User: The target is DNA polymerase V subunit UmuD from Flavobacteriales.

Target sequence: MVHFIQVPKFSEELINIPIKTDGEKRFVQFFGDVSAGFPSPAADFVQNNISLDEILLNHPEATYLNRVGGESMYPEYLKGDLLIIRSDIEPRHHDDIVVSVNNSEYTFKRYDAINKQLISLNPKYKNCIQLQDEDVVIILGVVTSLVRNTRK

Starting minibinder: SEEVQVVPLKLARPILRDLRIQARKRGDEEGVRRAERMMEEQKEVFRNRDPNEEVSLIVTLTEDGFVAKFVSRPLN

Computed backbone of the complex, before any changes:
Amino acid sequence: MVHFIQVPKFSEELINIPIKTDGEKRFVQFFGDVSAGFPSPAADFVQNNISLDEILLNHPEATYLNRVGGESMYPEYLKGDLLIIRSDIEPRHHDDIVVSVNNSEYTFKRYDAINKQLISLNPKYKNCIQLQDEDVVIILGVVTSLVRNTRK
Amino acid sequence: SEEVQVVPLKLARPILRDLRIQARKRGDEEGVRRAERMMEEQKEVFRNRDPNEEVSLIVTLTEDGFVAKFVSRPLN
């Protein structure tokens, strides 16, 4: 039997920021190591003209932008961090994912595929969510990048 | 109707992934392939969308699986 599937909602703990796709891309000179965003450093070369949209938003149909509003993934993620989330990537063990369980609002957790658990990284949050076979689990996607303002 | 879910285009992939998972659990190989094909179709639908239209994934759940399609409608 197939259950009714309800589209999960965002909250203050994980704020959705719509990605504008109809604007003009801005290209800037890029000098330095480009390996941080690319899988093959041996083939790397410095591109003279680069757009952050092309690096971070290469799959706009499958990319979400969320701002971290809570502390459950501290210290690896901080409030105010901007998450790049990819819905076209299949989640694996130890991925950090945005997920809704049983029609909850989206939450941000580490995926334990071995024990079927969703883990908060912050020690103050001692609960893990144990996933059951009957649970409705909607994964928005895998967090692949973050943008953090470093100026204090 | 009550069994129909309207899913925004950008949220279609997470829903289609879940539909694929459920189809796999029940052994519905055609449902799995349909969901995978529609996840690929979502790329093309997104690329070719008319900015004056809203595109949704319409999902109808059935006893034996699901039927789904992308539907456009004017925004005005």

All structures and outcomes here come from computed predictions, with no affinity measured.

How does the first candidate, F46N in the binder's second helix, fare?

Model: It is a poorer predicted binder. F46 rests against target P60 and E61, whereas asparagine keeps only E61, and the pose shifts. The broad ring probably helps seat this helix.

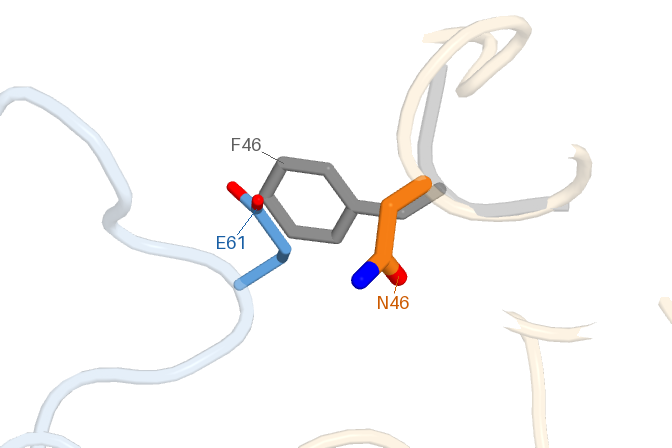
F46N near target E61, with the old binder overlaid on the new pose, the old side chain gray, the new orange and the target blue. Each close-up shows one of several predicted models, with close polar atoms joined by dashes; the text counts only contacts that most of the models share.

User: What about R17K in the first helix?

Model: Predicted binding is weaker. Arginine hydrogen-bonds to the target backbone at S87 and I139 and forms a salt bridge with E90. Lysine retains only the S87 bond, so positive charge alone seems insufficient.

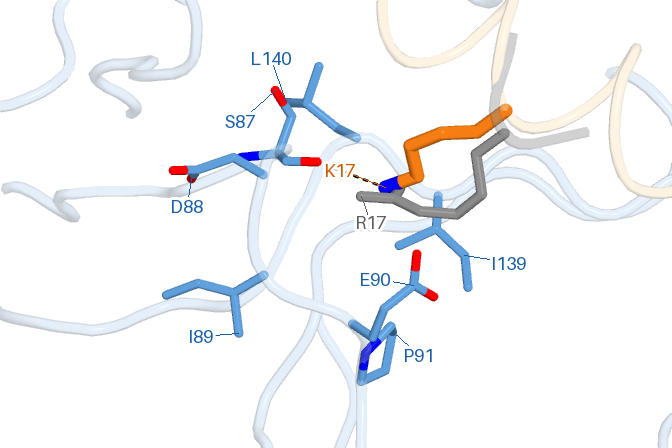
R17K beside target S87, E90 and I139.

User: And E2D/I15F?

Model: The pair is expected to hurt. Binder loop position 2 has no stable contact either way. In the first helix, I15 touches target I5 and I138, but phenylalanine loses I138. The ring may fit badly, though this candidate does not separate the swaps.

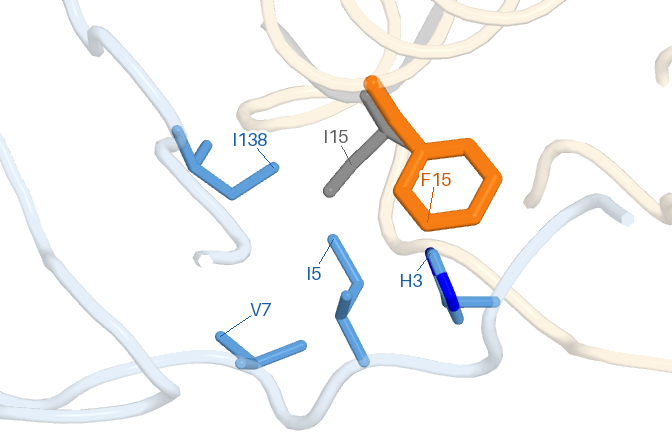
I15F with target I5, V7 and I138.

User: What does R17L do?

Model: Predicted binding is far weaker. Leucine's side chain cannot form arginine's hydrogen bonds or salt bridge, a plausible cause, but no reliable pose emerges from which to read its contacts.

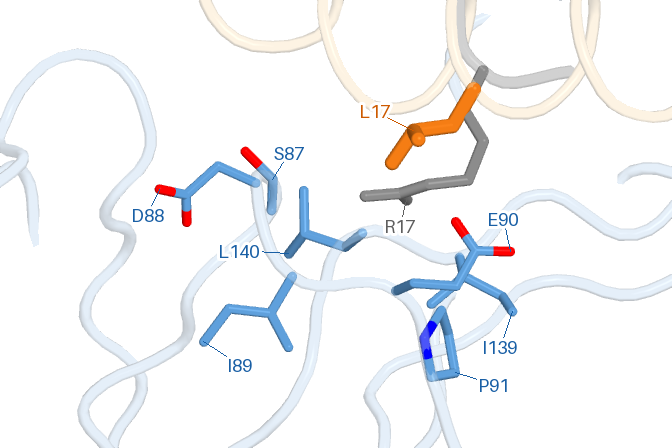
R17L with target S87, E90 and I139.

User: How about D18Q/L61P?

Model: Predicted binding is about the same, so the parent sequence stays. In the first helix, D18 leans on target I138, while glutamine only grazes V136 through I138. In the second strand, proline gives up L61's contacts with target V2 and F4. The pose shifts, and new contacts elsewhere may compensate.

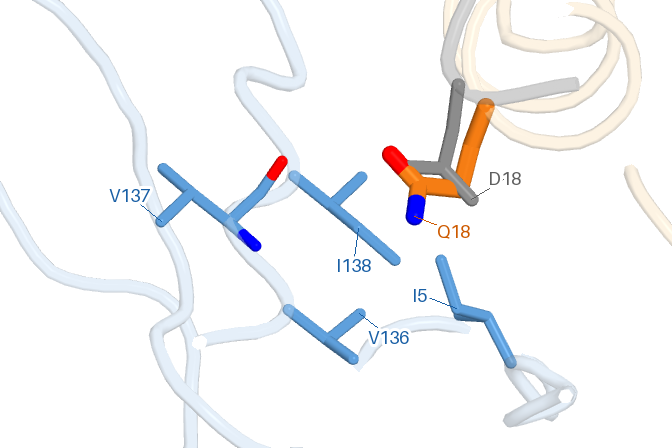
D18Q near target V136, V137 and I138.

User: And I15V?

Model: This is a poorer predicted binder. Valine, one carbon smaller, keeps target I5 but loses I138, as phenylalanine does. Isoleucine's shape appears suited to spanning both hydrophobic residues.

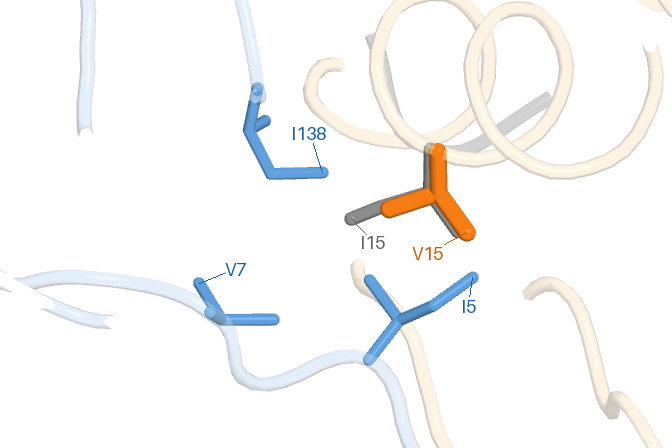
I15V beside target I5, V7 and I138.

User: What happens with K10M/K43R?

Model: It is a better predicted binder and becomes the parent sequence. In the first helix, methionine trades lysine's hydrogen bond to the target's T63 backbone for packing against E61, keeping both the packing and the backbone bond with Y64. In the second helix, arginine still touches target E61 and adds salt bridges to E61 and D88, suiting this acidic patch. Either swap, or both, could be responsible.

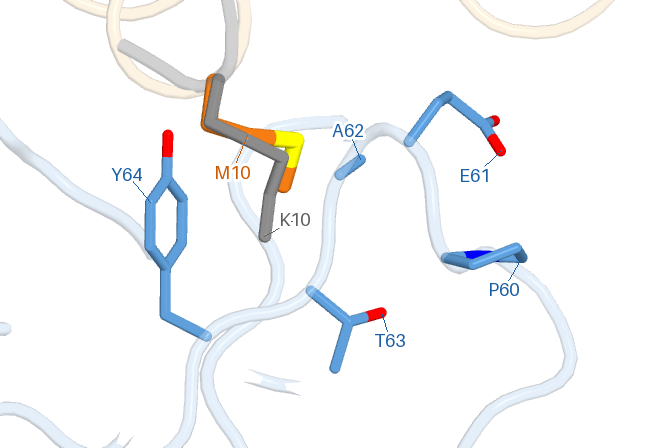
K10M with target E61, T63 and Y64.

User: What about T62W/G65W?

Model: Predicted binding hardly changes, and neither swap is kept. Both binder loop positions originally just brush target V2. W62 still does, and W65 finds no lasting partner, so the rings apparently have little surface to cover.

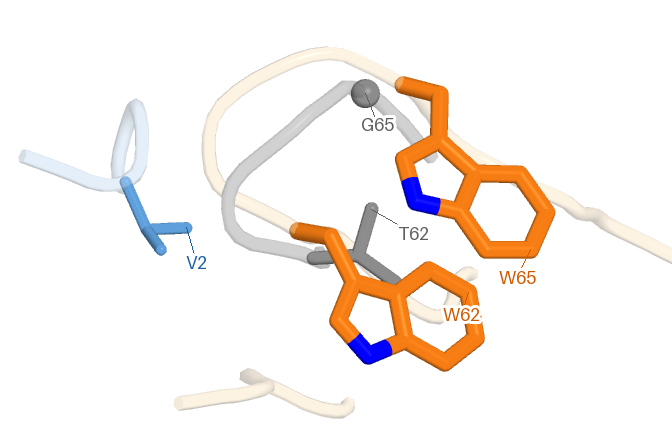
T62W/G65W near target V2.

User: How does F46M fare?

Model: It is a much poorer predicted binder. Like asparagine, methionine keeps target E61 but loses P60, and the pose moves. Hydrophobicity alone seems inadequate here; a flat aromatic ring probably fits better against proline.

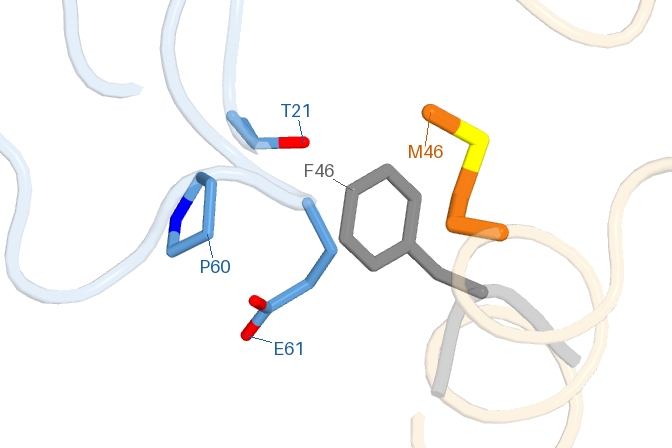
F46M with target T21, P60 and E61.

User: And I15V on the current parent sequence?

Model: It is again expected to hurt. Valine holds target I5 and lets go of I138, and binder R43 loses its salt bridge to target D88. The repeat supports the idea that isoleucine's reach matters.

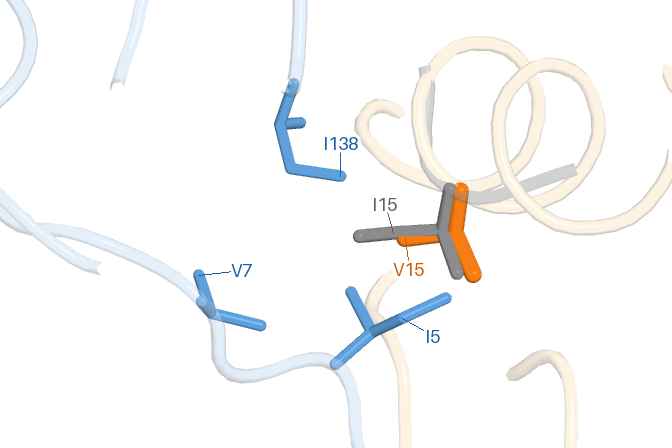
I15V near target I5, V7 and I138.

User: What does R26Y do in the first helix?

Model: Predicted binding is weaker. Arginine only skims target V2, while tyrosine settles against M1. Meanwhile, binder P14, I15 and L19 lose contact with target S87, I138 and I5, respectively. Gains near the target's N-terminus seem to cost more useful packing.

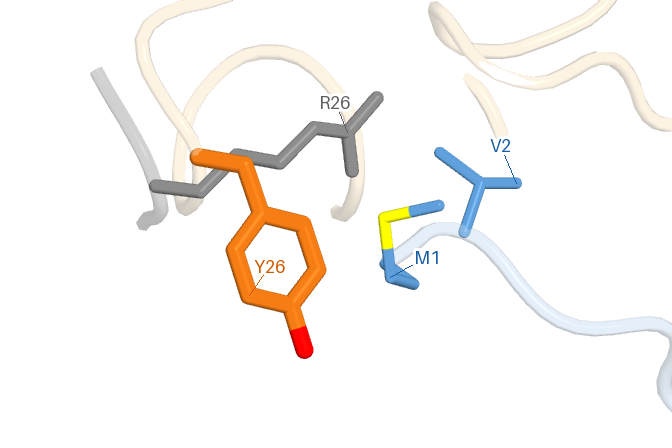
R26Y beside target M1 and V2.

User: How about L11M/K25N, both in that helix?

Model: Predicted binding stays roughly level, so the parent sequence stands. Methionine keeps leucine's packing and backbone hydrogen bond with target Y64 and also reaches V7, Y106 and L140. Asparagine loses K25's bond to the target's D133 backbone. The effects may cancel, or both may be small.

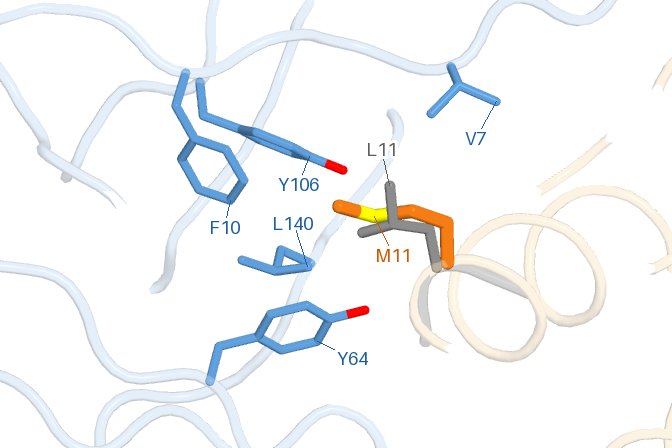
L11M among target V7, Y64, Y106 and L140.

User: And L11I/F46N?

Model: This candidate is a far poorer predicted binder. In a shifted pose, I11 loses the backbone bond to target Y64 and only grazes that residue, while N46 loses target P60 and scarcely reaches E61. F46N is already unfavorable alone, but this pair cannot apportion the damage.

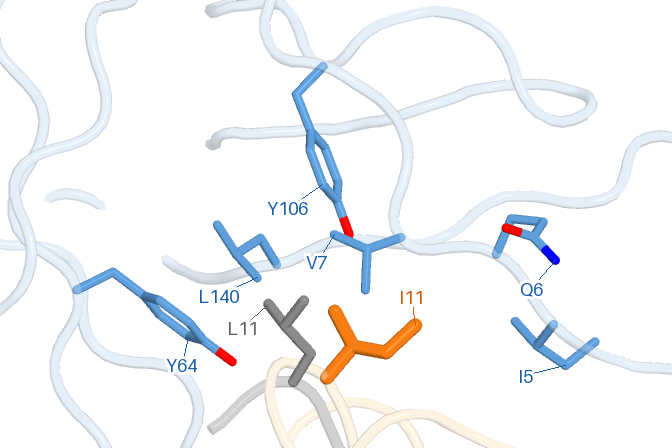
L11I near target I5, Y64, Y106 and L140.

User: What about L11I alone?

Model: Predicted binding is much weaker. Isoleucine touches target P8, Y64 and L140, yet binder positions 10 and 11 both lose their backbone bonds to Y64. Branching close to the backbone, which leucine and methionine lack, may disturb how this end of the helix sits.

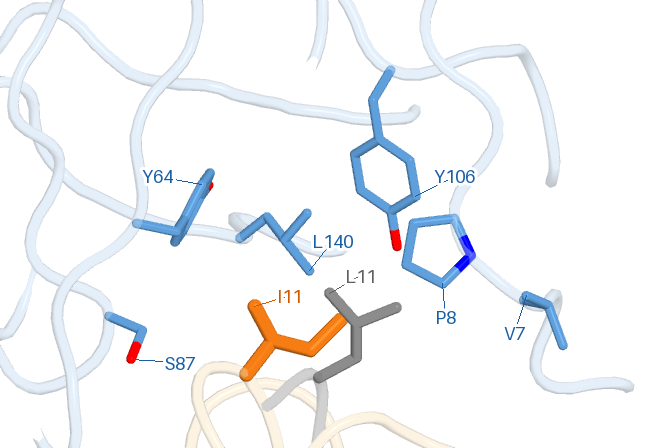
L11I with target P8, Y64 and L140.

User: How does R17T fare?

Model: Predicted binding is about unchanged, and the swap is not kept. Threonine retains the bond to the target's S87 backbone but loses I139 and E90. The pose shifts, and binder E2 and V4 gain backbone bonds with target M1. These may offset the loss, so arginine is not indispensable in every pose.

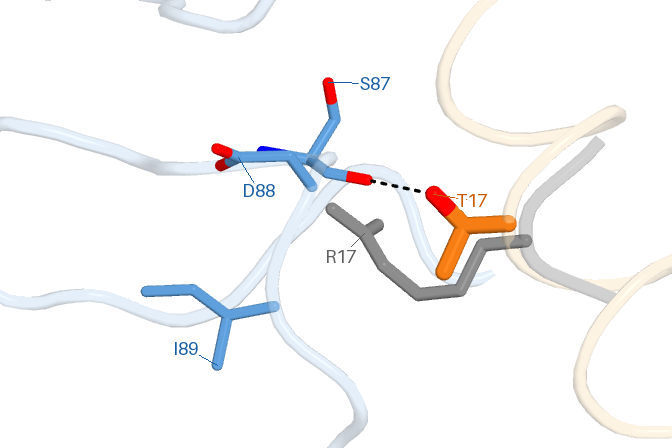
R17T near target S87, D88 and I89, with the old binder overlaid on the new pose.

User: And L11Q?

Model: Predicted binding is stronger, and this becomes the parent sequence. Glutamine preserves leucine's backbone bond to target Y64, rests against V7 instead of Y64, and adds a hydrogen bond to Y106. Its amide likely supplies a polar partner for that tyrosine without crowding the backbone.

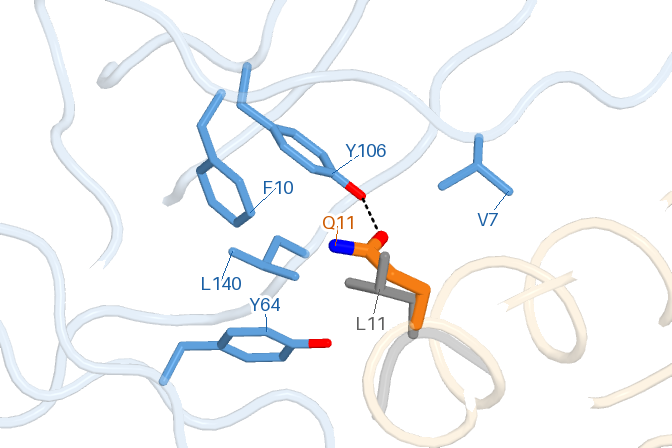
L11Q among target V7, Y64 and Y106.

User: What does D18Y do?

Model: It is expected to help and is carried forward. In the parent sequence, aspartate hydrogen-bonds to target H3 and touches I138. Tyrosine gives up that bond but covers I5, V136 and I138. This hydrophobic patch probably suits a ring better than aspartate or glutamine.

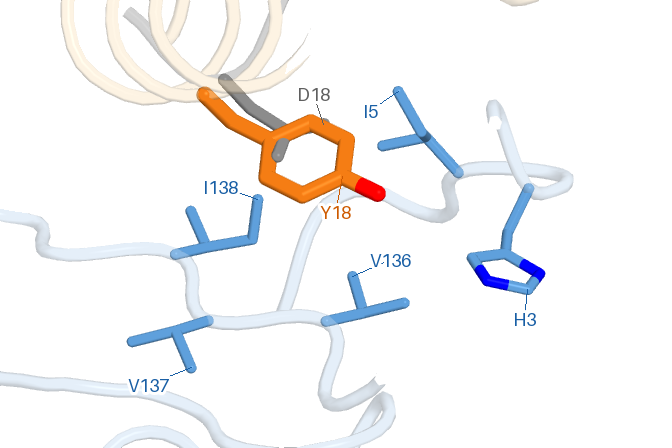
D18Y with target H3, I5, V136 and I138.

User: Which candidate is best overall?

Model: The one carrying K10M/L11Q/D18Y/K43R, a far better predicted binder than the start, with a confidently modelled interface.

Final sequence: SEEVQVVPLMQARPILRYLRIQARKRGDEEGVRRAERMMEEQREVFRNRDPNEEVSLIVTLTEDGFVAKFVSRPLN

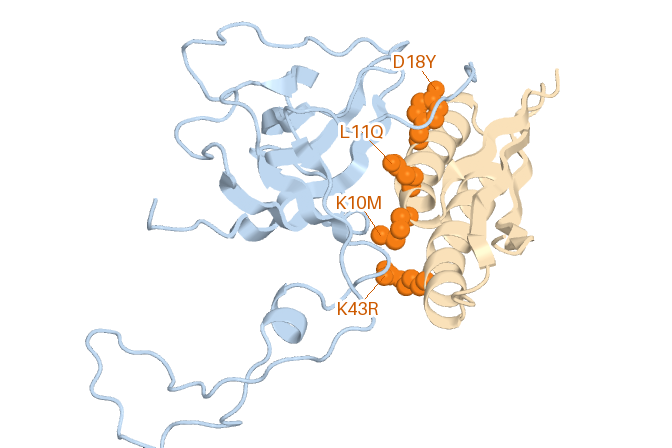
The final complex, with the target pale blue, the binder pale orange and the changed side chains as orange spheres.

User: What does this target want from a binder?

Model: The predictions favor a first helix that combines hydrophobic packing with well-placed polar groups. Binder I15 and Y18 cover target I5 and I138, Q11 bonds to target Y106, and the backbone at positions 10 and 11 engages target Y64. Binder R17 reaches both the target backbone and E90. On the second helix, they favor aromatic F46 against target P60 and E61. Binder M10 and R43, supported only as a pair, also meet target E61.

The swaps to avoid are isoleucine at binder position 11, valine and possibly phenylalanine at 15, lysine or leucine at 17, tyrosine at 26, and asparagine or methionine at 46. Extra bulk at loop positions 62 and 65 brings no predicted gain.